Changing a minibinder against a NUDIX hydrolase

The target is a NUDIX hydrolase from Erysipelotrichaceae: EHRGGVAIALHDTDDTFFLVTQWRYAQRKPMLEFPAGKKEIGEEPFQTAQREIVEETGYAGKDWHYLGQMVPTPAYDEEVIDMYYAEKGEFLGQHLDPDEQLNVSKMKIDNLIEEIKEGKVTDAKTMVMAFLVREYMGEKQ

The starting design is a 77-residue minibinder: SNPLEQAAYALLASFPHSADQFEKNKDNLSKEEVREDYRFFRRIRRLLREFFDPDDPEMRPVFDRMDRILRELERMQ

Predicted structure:
């Protein structure tokens, strides 16, 4: 019984997106990722995305678009990640747990893709989302 | 060997789930949902072709199913 999770590409300006750097014990180093979180009991994926983006970045999302689903660990698990794009909305303030170690940064989507090609980004959902976001941004133009 | 190849495998593994969800829900999709699904499957096809050969016997069923879904979505728009 997997609750699933969400990941959010929150667009700032130009081609720049909010990213987080999280400590991942198994990797023994900080990991660059799109904001993400797990569903709570009774949440639909969109509700989770709206909650998590505020908690992690401090910003609400607006003008949301669904990017699709993925299974990040296909060999072991069928956990589903729902992926979203949103425009940056109102700043509401971060609500991190006291023991969370999470840094927010911004990066142009093309620079994130170069980091992926260089092997510096190893998070599967972030790799997939970067390419989906690039395609989405190209479609808007 | 290629870091992007790992991401492509994750996307490939996700495809059956996405395809199944389309088949299950297709009669209830709004026009906007049809356009969203069309864009999603088109993006998947484009990205997977960067790393996988459609004529590979293991890959042919995947691309054939994807192409069928895309044709159906085109008709629904």
């Amino acid at each position: 019984e997997h609750r699933g999770g969400v990941a959010i590409a929150l667009h700032d300006t130009d081609d720049t997106f909010f990213l987080v750097t999280q400590w991942r014990y198994a990797q023994r180093k900080p990991m660059l990722e799109f904001p993400a979180g797990k569903k709570e009991i009774g949440e639909e994926p969109f509700q989770t995305a709206q909650r998590e983006i505020v908690e992690e970045t401090g910003y609400a999302g607006k003008d949301w678009h669904y990017l699709g689903q993925m299974v990040p660990t296909p060999a072991y698990d069928e956990e589903v990640i729902d992926m979203y794009y949103a425009e940056k909305g109102e700043f509401l303030g971060q609500h991190l747990d006291p023991d969370e170690q999470l840094n927010v940064s911004k990066m142009k989507i093309d620079n994130l893709i170069e980091e992926i090609k260089e092997g510096k980004v190893t998070d599967a959902k972030t790799m997939v989302m970067a390419f989906l976001v690039r395609e989405y941004m190209g479609e808007k133009q | 060997s290629n870091p992007l190849e790992q991401a492509a495998y994750a996307l490939l593994a996700s495809f059956p789930h996405s395809a199944d969800q389309f088949e299950k829900n297709k009669d209830n999709l709004s026009k906007e949902e049809v356009r969203e699904d069309y864009r999603f499957f088109r993006r998947i096809r484009r990205l997977l072709r960067e790393f996988f050969d459609p004529d590979d016997p293991e890959m042919r069923p995947v691309f054939d199913r994807m192409d069928r879904i895309l044709r159906e979505l085109e008709r629904m728009q």

The site on the target has two parts. One is a surface of strands and loop that includes Tyr66 to Val71 and Val80. The other is mostly helical, with the nonpolar Met127, Val128, Phe131 and Leu132 near the charged Lys117, Glu118, Arg134, Glu135 and Glu139.

All structures and binding effects described here are computed, not measured. Each trial changes the best design so far, called the reference, and is compared with it.

Trial 1. What does Leu4Met/Ala10Lys do, placing a flexible nonpolar side chain and a positive charge in the binder's helix 1? Result: predicted binding is reduced. Neither the starting design nor this variant can be placed reliably on the target, so contacts offer no explanation. The starting design remains the reference.

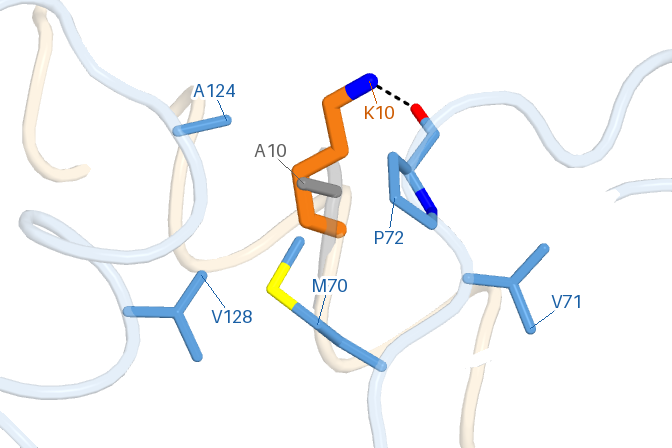
Ala10Lys is shown with the old side chain in gray, the new one in orange, and target residues including Met70, Val71 and Val128 in blue. Each close-up shows one of several predicted models, with close polar atoms joined by dashes; only those that persist from model to model count as bonds in the text.

Trial 2. How does the binder respond to Ala7Asn/Phe40Tyr, which adds an amide to helix 1 and a hydroxyl to helix 2? Result: the pair reduces predicted binding. Both positions become more polar, but with no dependable model of the complex, their partners are unknown.

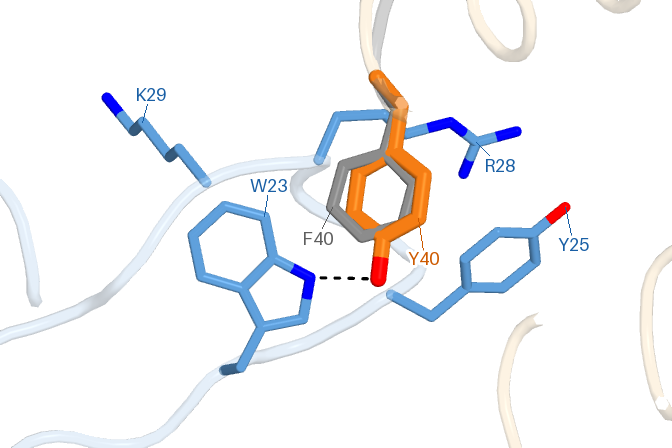
Phe40Tyr is shown with target Trp23, Tyr25, Arg28 and Lys29, with the old binder laid onto the new pose.

Trial 3. What follows from Ala7Gly/Arg39Lys, which removes a methyl in helix 1 and exchanges positive side chains in helix 2? Result: predicted binding is reduced. Glycine tends to loosen a helix, which may contribute, though the binder's placement is still uncertain.

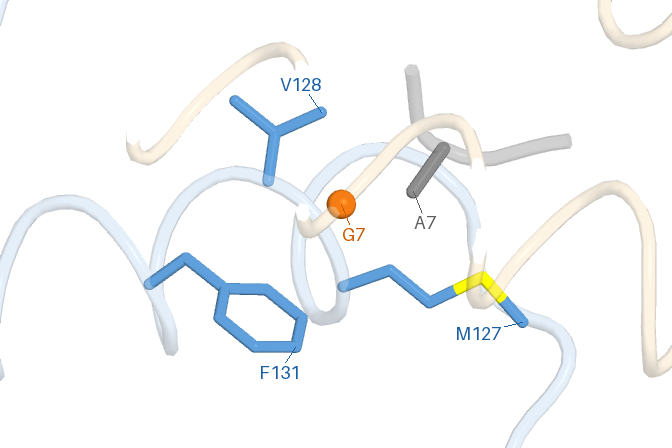
Ala7Gly is shown with target Met127, Val128 and Phe131.

Trial 4. What if Arg39His/Arg43Met replaces two arginines in helix 2? Result: this too reduces predicted binding. The helix loses positive charge, but no trustworthy pose links that loss to any target residue.

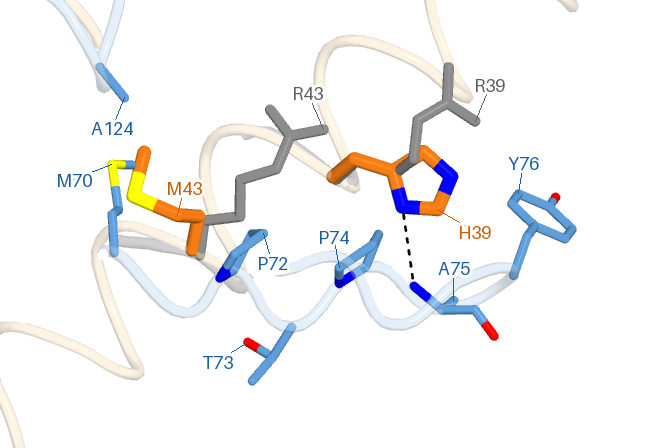
Arg39His/Arg43Met is shown with target Met70, Pro74 and Tyr76, with the old binder laid onto the new pose.

Trial 5. How does Ala10Lys/Arg43Tyr fare, with a charge added to helix 1 and an aromatic ring replacing one in helix 2? Result: predicted binding is reduced. Both trials with Lys10 have lost ground, but each includes a second change, and neither yields reliable contacts.

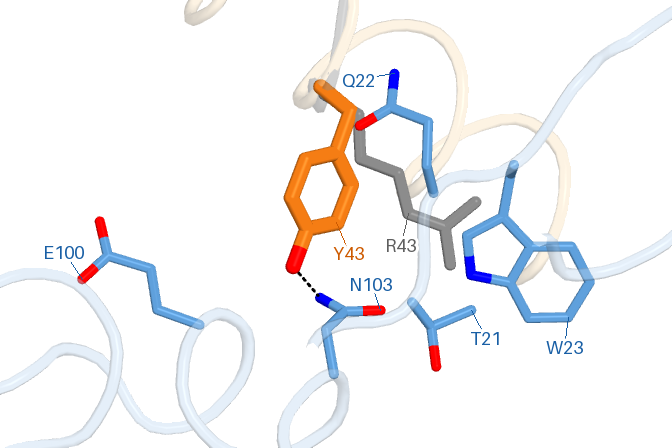
Arg43Tyr is shown with target Gln22, Trp23 and Glu100, with the old binder laid onto the new pose.

Trial 6. What comes of Ala10Gly/Arg39Phe, which trims helix 1 and puts a nonpolar ring on helix 2? Result: predicted binding is essentially unchanged. The binder still has no settled position on the target, and the starting design stays the reference.

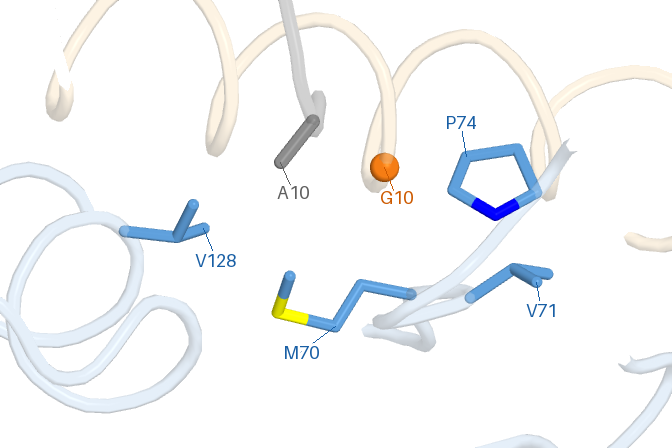
Ala10Gly is shown with target Met70, Val71, Pro74 and Val128.

Trial 7. What does His17Trp/Ser18Asn do by enlarging two neighbors in helix 1? Result: predicted binding is greatly improved. The binder now takes a well-defined pose. Its Trp17 lies against target Gln69, Val71 and Val80, while its Asn18 forms a hydrogen bond to the backbone of target Gln69. The broad indole ring plausibly covers the two valines better than a small, polar histidine could, and asparagine reaches farther than serine. The changes come together, so neither can be credited alone. Both enter the new reference.

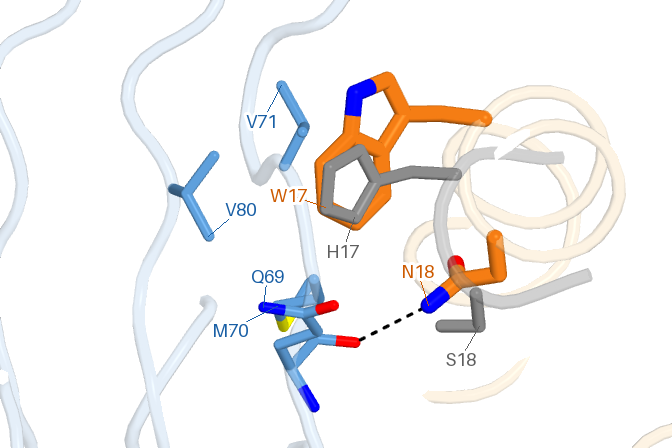
His17Trp/Ser18Asn is shown with target Gln69, Met70, Val71 and Val80.

Trial 8. What happens when Leu11Lys/Glu50Met adds a charge to helix 1 and removes one from helix 2? Result: predicted binding is sharply reduced. In the reference, binder Leu11 rests on target Val128, and binder Glu50 has no consistent partner. The variant can no longer be placed reliably. Pressing a charged lysine against a nonpolar patch is a likely cost, although Glu50Met may contribute.

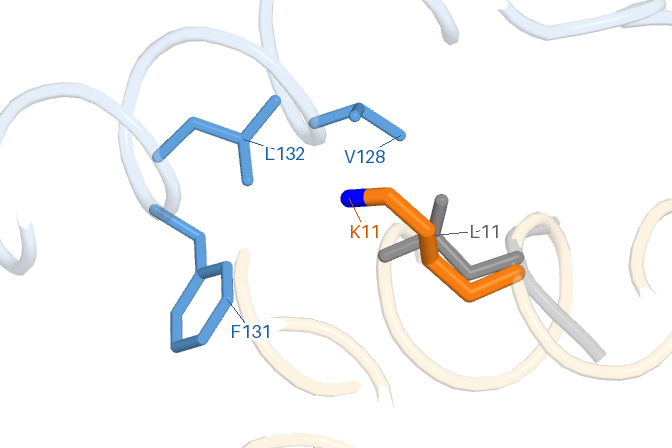
Leu11Lys is shown in an overlay with target Val128, Phe131 and Leu132.

Trial 9. How does Asn18Thr/Leu47Ile fare, giving each helix a side chain that branches near the backbone? Result: predicted binding is reduced. Binder Thr18 only grazes target Gln69, and the backbone hydrogen bond is gone. Binder Ile47 keeps leucine's contact with target Phe131 and adds Leu132 and Glu135. Among other shifts, binder Glu50 gains a salt bridge to target Arg134, and binder Gln6 leaves target Met127. The lost hydrogen bond may outweigh the gains, perhaps because threonine is too short to make it.

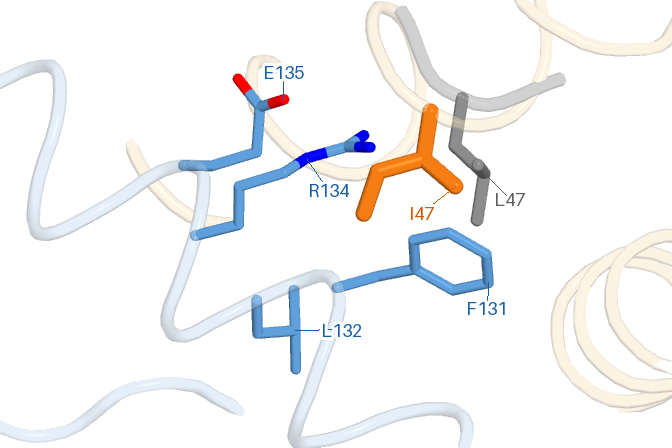
Leu47Ile is shown with target Phe131, Leu132, Arg134 and Glu135.

Trial 10. What is the effect of Gln6Ser/Glu50Gln, which shortens a helix 1 side chain and neutralizes one in helix 2? Result: predicted binding is greatly reduced. The pose becomes uncertain. Binder Gln6 lies against target Met127 in the reference, and serine may not reach that far. Binder Glu50 has no stable contact there, yet both trials that remove its charge fare badly. The contacts do not fully explain so large a loss.

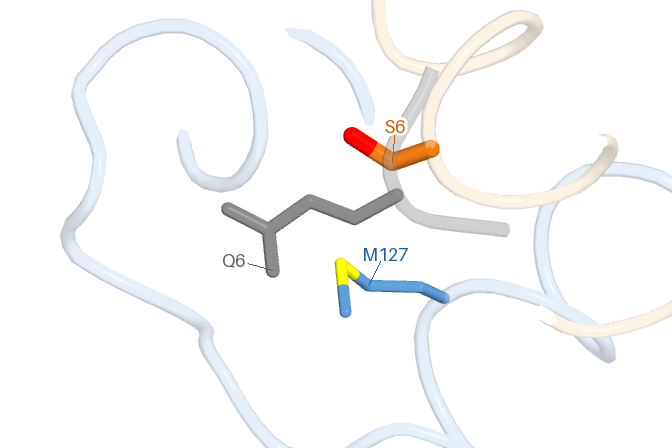
Gln6Ser is shown with target Met127.

Trial 11. What does Glu36Asp/Asp55Glu do, altering the lengths of two acidic side chains while keeping their charge? Result: predicted binding is improved. In helix 2, Asp36 touches target Tyr66 as the glutamate did, while loop position 55 has no lasting target contact in either form. Elsewhere, binder Pro3 gains target Ile113, and binder Ala13 loses target Pro74. These small shifts give no clear reason for the gain. Both changes are carried forward.

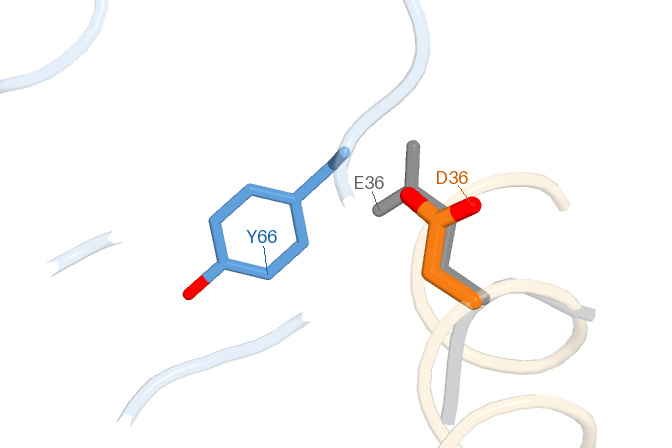
Glu36Asp is shown with target Tyr66.

Trial 12. What if Leu11Ile/Ser14Thr puts two beta-branched side chains on successive turns of helix 1? Result: the pair greatly improves predicted binding. Binder Ile11 keeps target Val128 and also reaches Phe131. Binder Thr14 settles against target Val128, giving up serine's contact with target Met70 and its hydrogen bond to the Val71 backbone. The start of the helix shifts too, with binder Pro3 moving to target Glu118 and Gly119, and binder Leu4 from target Phe131 to Lys117. Closer nonpolar packing around Val128 may more than repay the lost hydrogen bond, though neither change is tested alone. This variant becomes the reference.

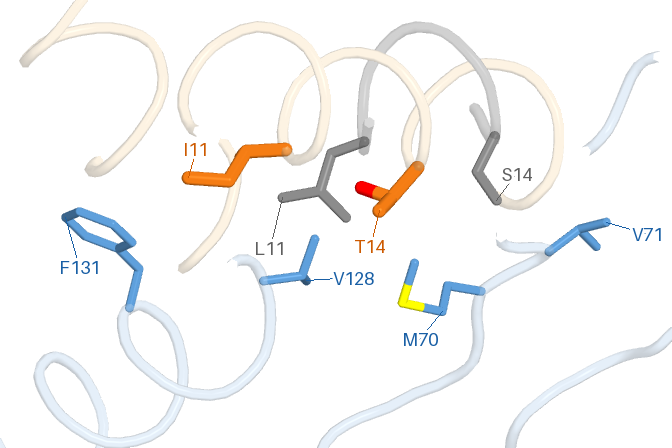
Leu11Ile/Ser14Thr is shown with target Met70, Val71, Val128 and Phe131.

Trial 13. How does helix 2 take Asp36Asn/Leu47Ile, which removes a charge and moves a branch point? Result: predicted binding is about unchanged, and the reference stands. Binder Asn36 still meets target Tyr66, suggesting that this contact needs no charge. Binder Ile47 adds target Leu132 to Phe131 and Glu135, so extra contacts do not guarantee a gain. Its apparent tolerance here points toward Asn18Thr as the cost in trial 9, although the backgrounds differ.

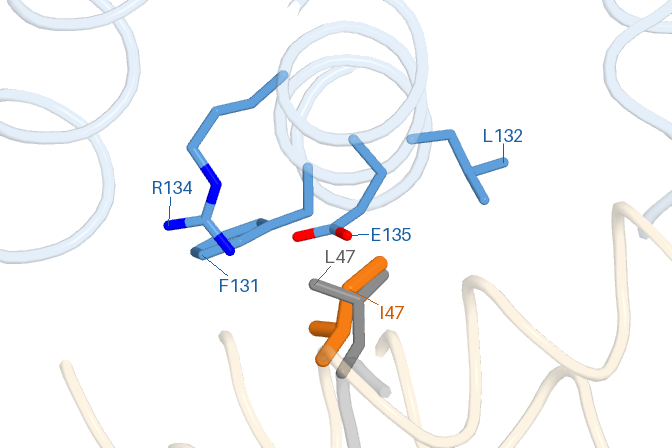
Leu47Ile is shown beside target Phe131, Leu132, Arg134 and Glu135.

Trial 14. What follows when Arg43Gln/Arg46Met makes two helix 2 residues neutral? Result: predicted binding is greatly reduced. In the reference, binder Arg43 lies along target Leu132, Glu135, Tyr136 and Glu139, forming a salt bridge with the last, and binder Arg46 pairs with both glutamates. The variant has no dependable pose, probably because neutral side chains cannot complement this acidic patch.

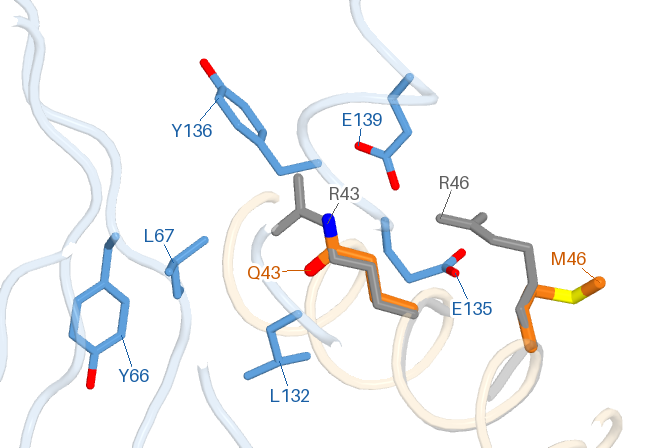
Arg43Gln/Arg46Met is shown in an overlay with target Leu132, Glu135, Tyr136 and Glu139.

Trial 15. What about Pro3Ile/Arg43Trp, with a larger nonpolar residue early in helix 1 and an indole in helix 2? Result: again, predicted binding is greatly reduced. The binder loses its defined placement. Tryptophan offers plenty of surface but cannot replace the salt bridge to target Glu139, and it may fit poorly where a flexible arginine lay. Isoleucine could also disturb proline's spot beside target Glu118 and Gly119.

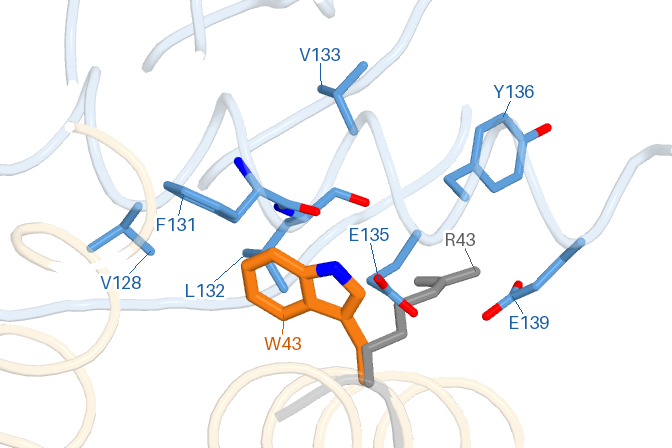
Arg43Trp is shown in an overlay with target Leu132, Glu135, Tyr136 and Glu139.

Trial 16. What does Leu4Lys/Ala7Met do by adding charge and bulk to helix 1? Result: predicted binding is sharply reduced. Binder Lys4 loses leucine's contact with target Lys117, possibly through repulsion between like charges. Binder Met7 keeps target Met127 and adds Phe131, but binder Ile11 comes off target Val128. The longer methionine may prop the helix away from that patch, though either change could be responsible.

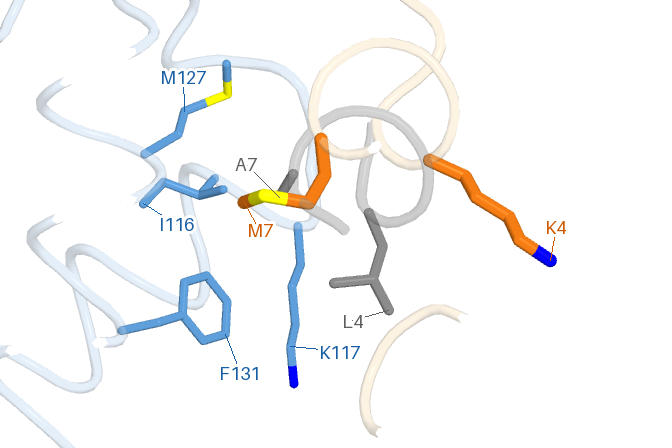
Leu4Lys/Ala7Met is shown with target Ile116, Lys117, Met127 and Phe131.

Trial 17. How does Pro3Ala/Arg46Asn fare, with a smaller side chain in each helix? Result: predicted binding is roughly unchanged, so neither change is kept. Binder Ala3 only brushes target Ile116 to Gly119. Binder Asn46 trades arginine's salt bridges for a hydrogen bond to target Glu135, while binder Arg42 picks up a salt bridge to target Glu139, which may compensate. This tolerance suggests that losing Arg43 is the larger problem in trials 14 and 15, though those use different replacements at positions 46 and 3.

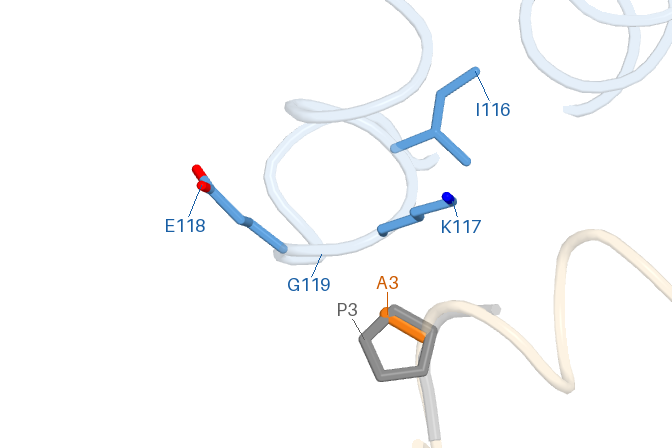
Pro3Ala is shown with target Ile116, Lys117, Glu118 and Gly119.

The best design overall is the reference from trial 12: SNPLEQAAYAILATFPWNADQFEKNKDNLSKEEVRDDYRFFRRIRRLLREFFDPEDPEMRPVFDRMDRILRELERMQ

It carries Leu11Ile/Ser14Thr/His17Trp/Ser18Asn/Glu36Asp/Asp55Glu. Its predicted binding is greatly improved over the start, and its interface is modelled with confidence.

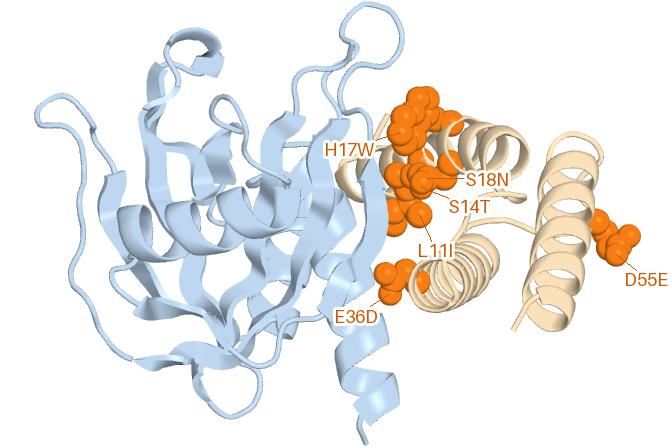
The whole final complex is shown with the target in pale blue, the binder in pale orange, and side chains that differ from the start as orange spheres.

What does this target want from a binder? On helix 1, the predictions favor a large aromatic at position 17 against target Val71 and Val80, paired with an asparagine at 18 that reaches the backbone of target Gln69. They favor isoleucine at 11 with threonine at 14, which together cover target Val128 and Phe131. A small residue at 7 and a nonpolar one at 4 appear to suit target Met127 and Lys117.

On helix 2, the predictions favor positive charge facing target Glu135 and Glu139, most clearly arginine at 43, with more freedom at 46. Binder Leu47 and Phe51 supply nonpolar cover for target Phe131, binder Phe40 lies over target Gly68, and a short aspartate or asparagine at 36 meets target Tyr66. Binder Glu50 seems worth keeping: in the final model it pairs with target Arg134, despite sitting near the like charge of target Glu135.

The predictions disfavor variants that put lysine at binder position 4 or 11, add bulk at 7, shorten Gln6 or Asn18, or remove the charge of Arg43 or Glu50. Because every trial makes two changes, each of these single-position preferences remains an inference.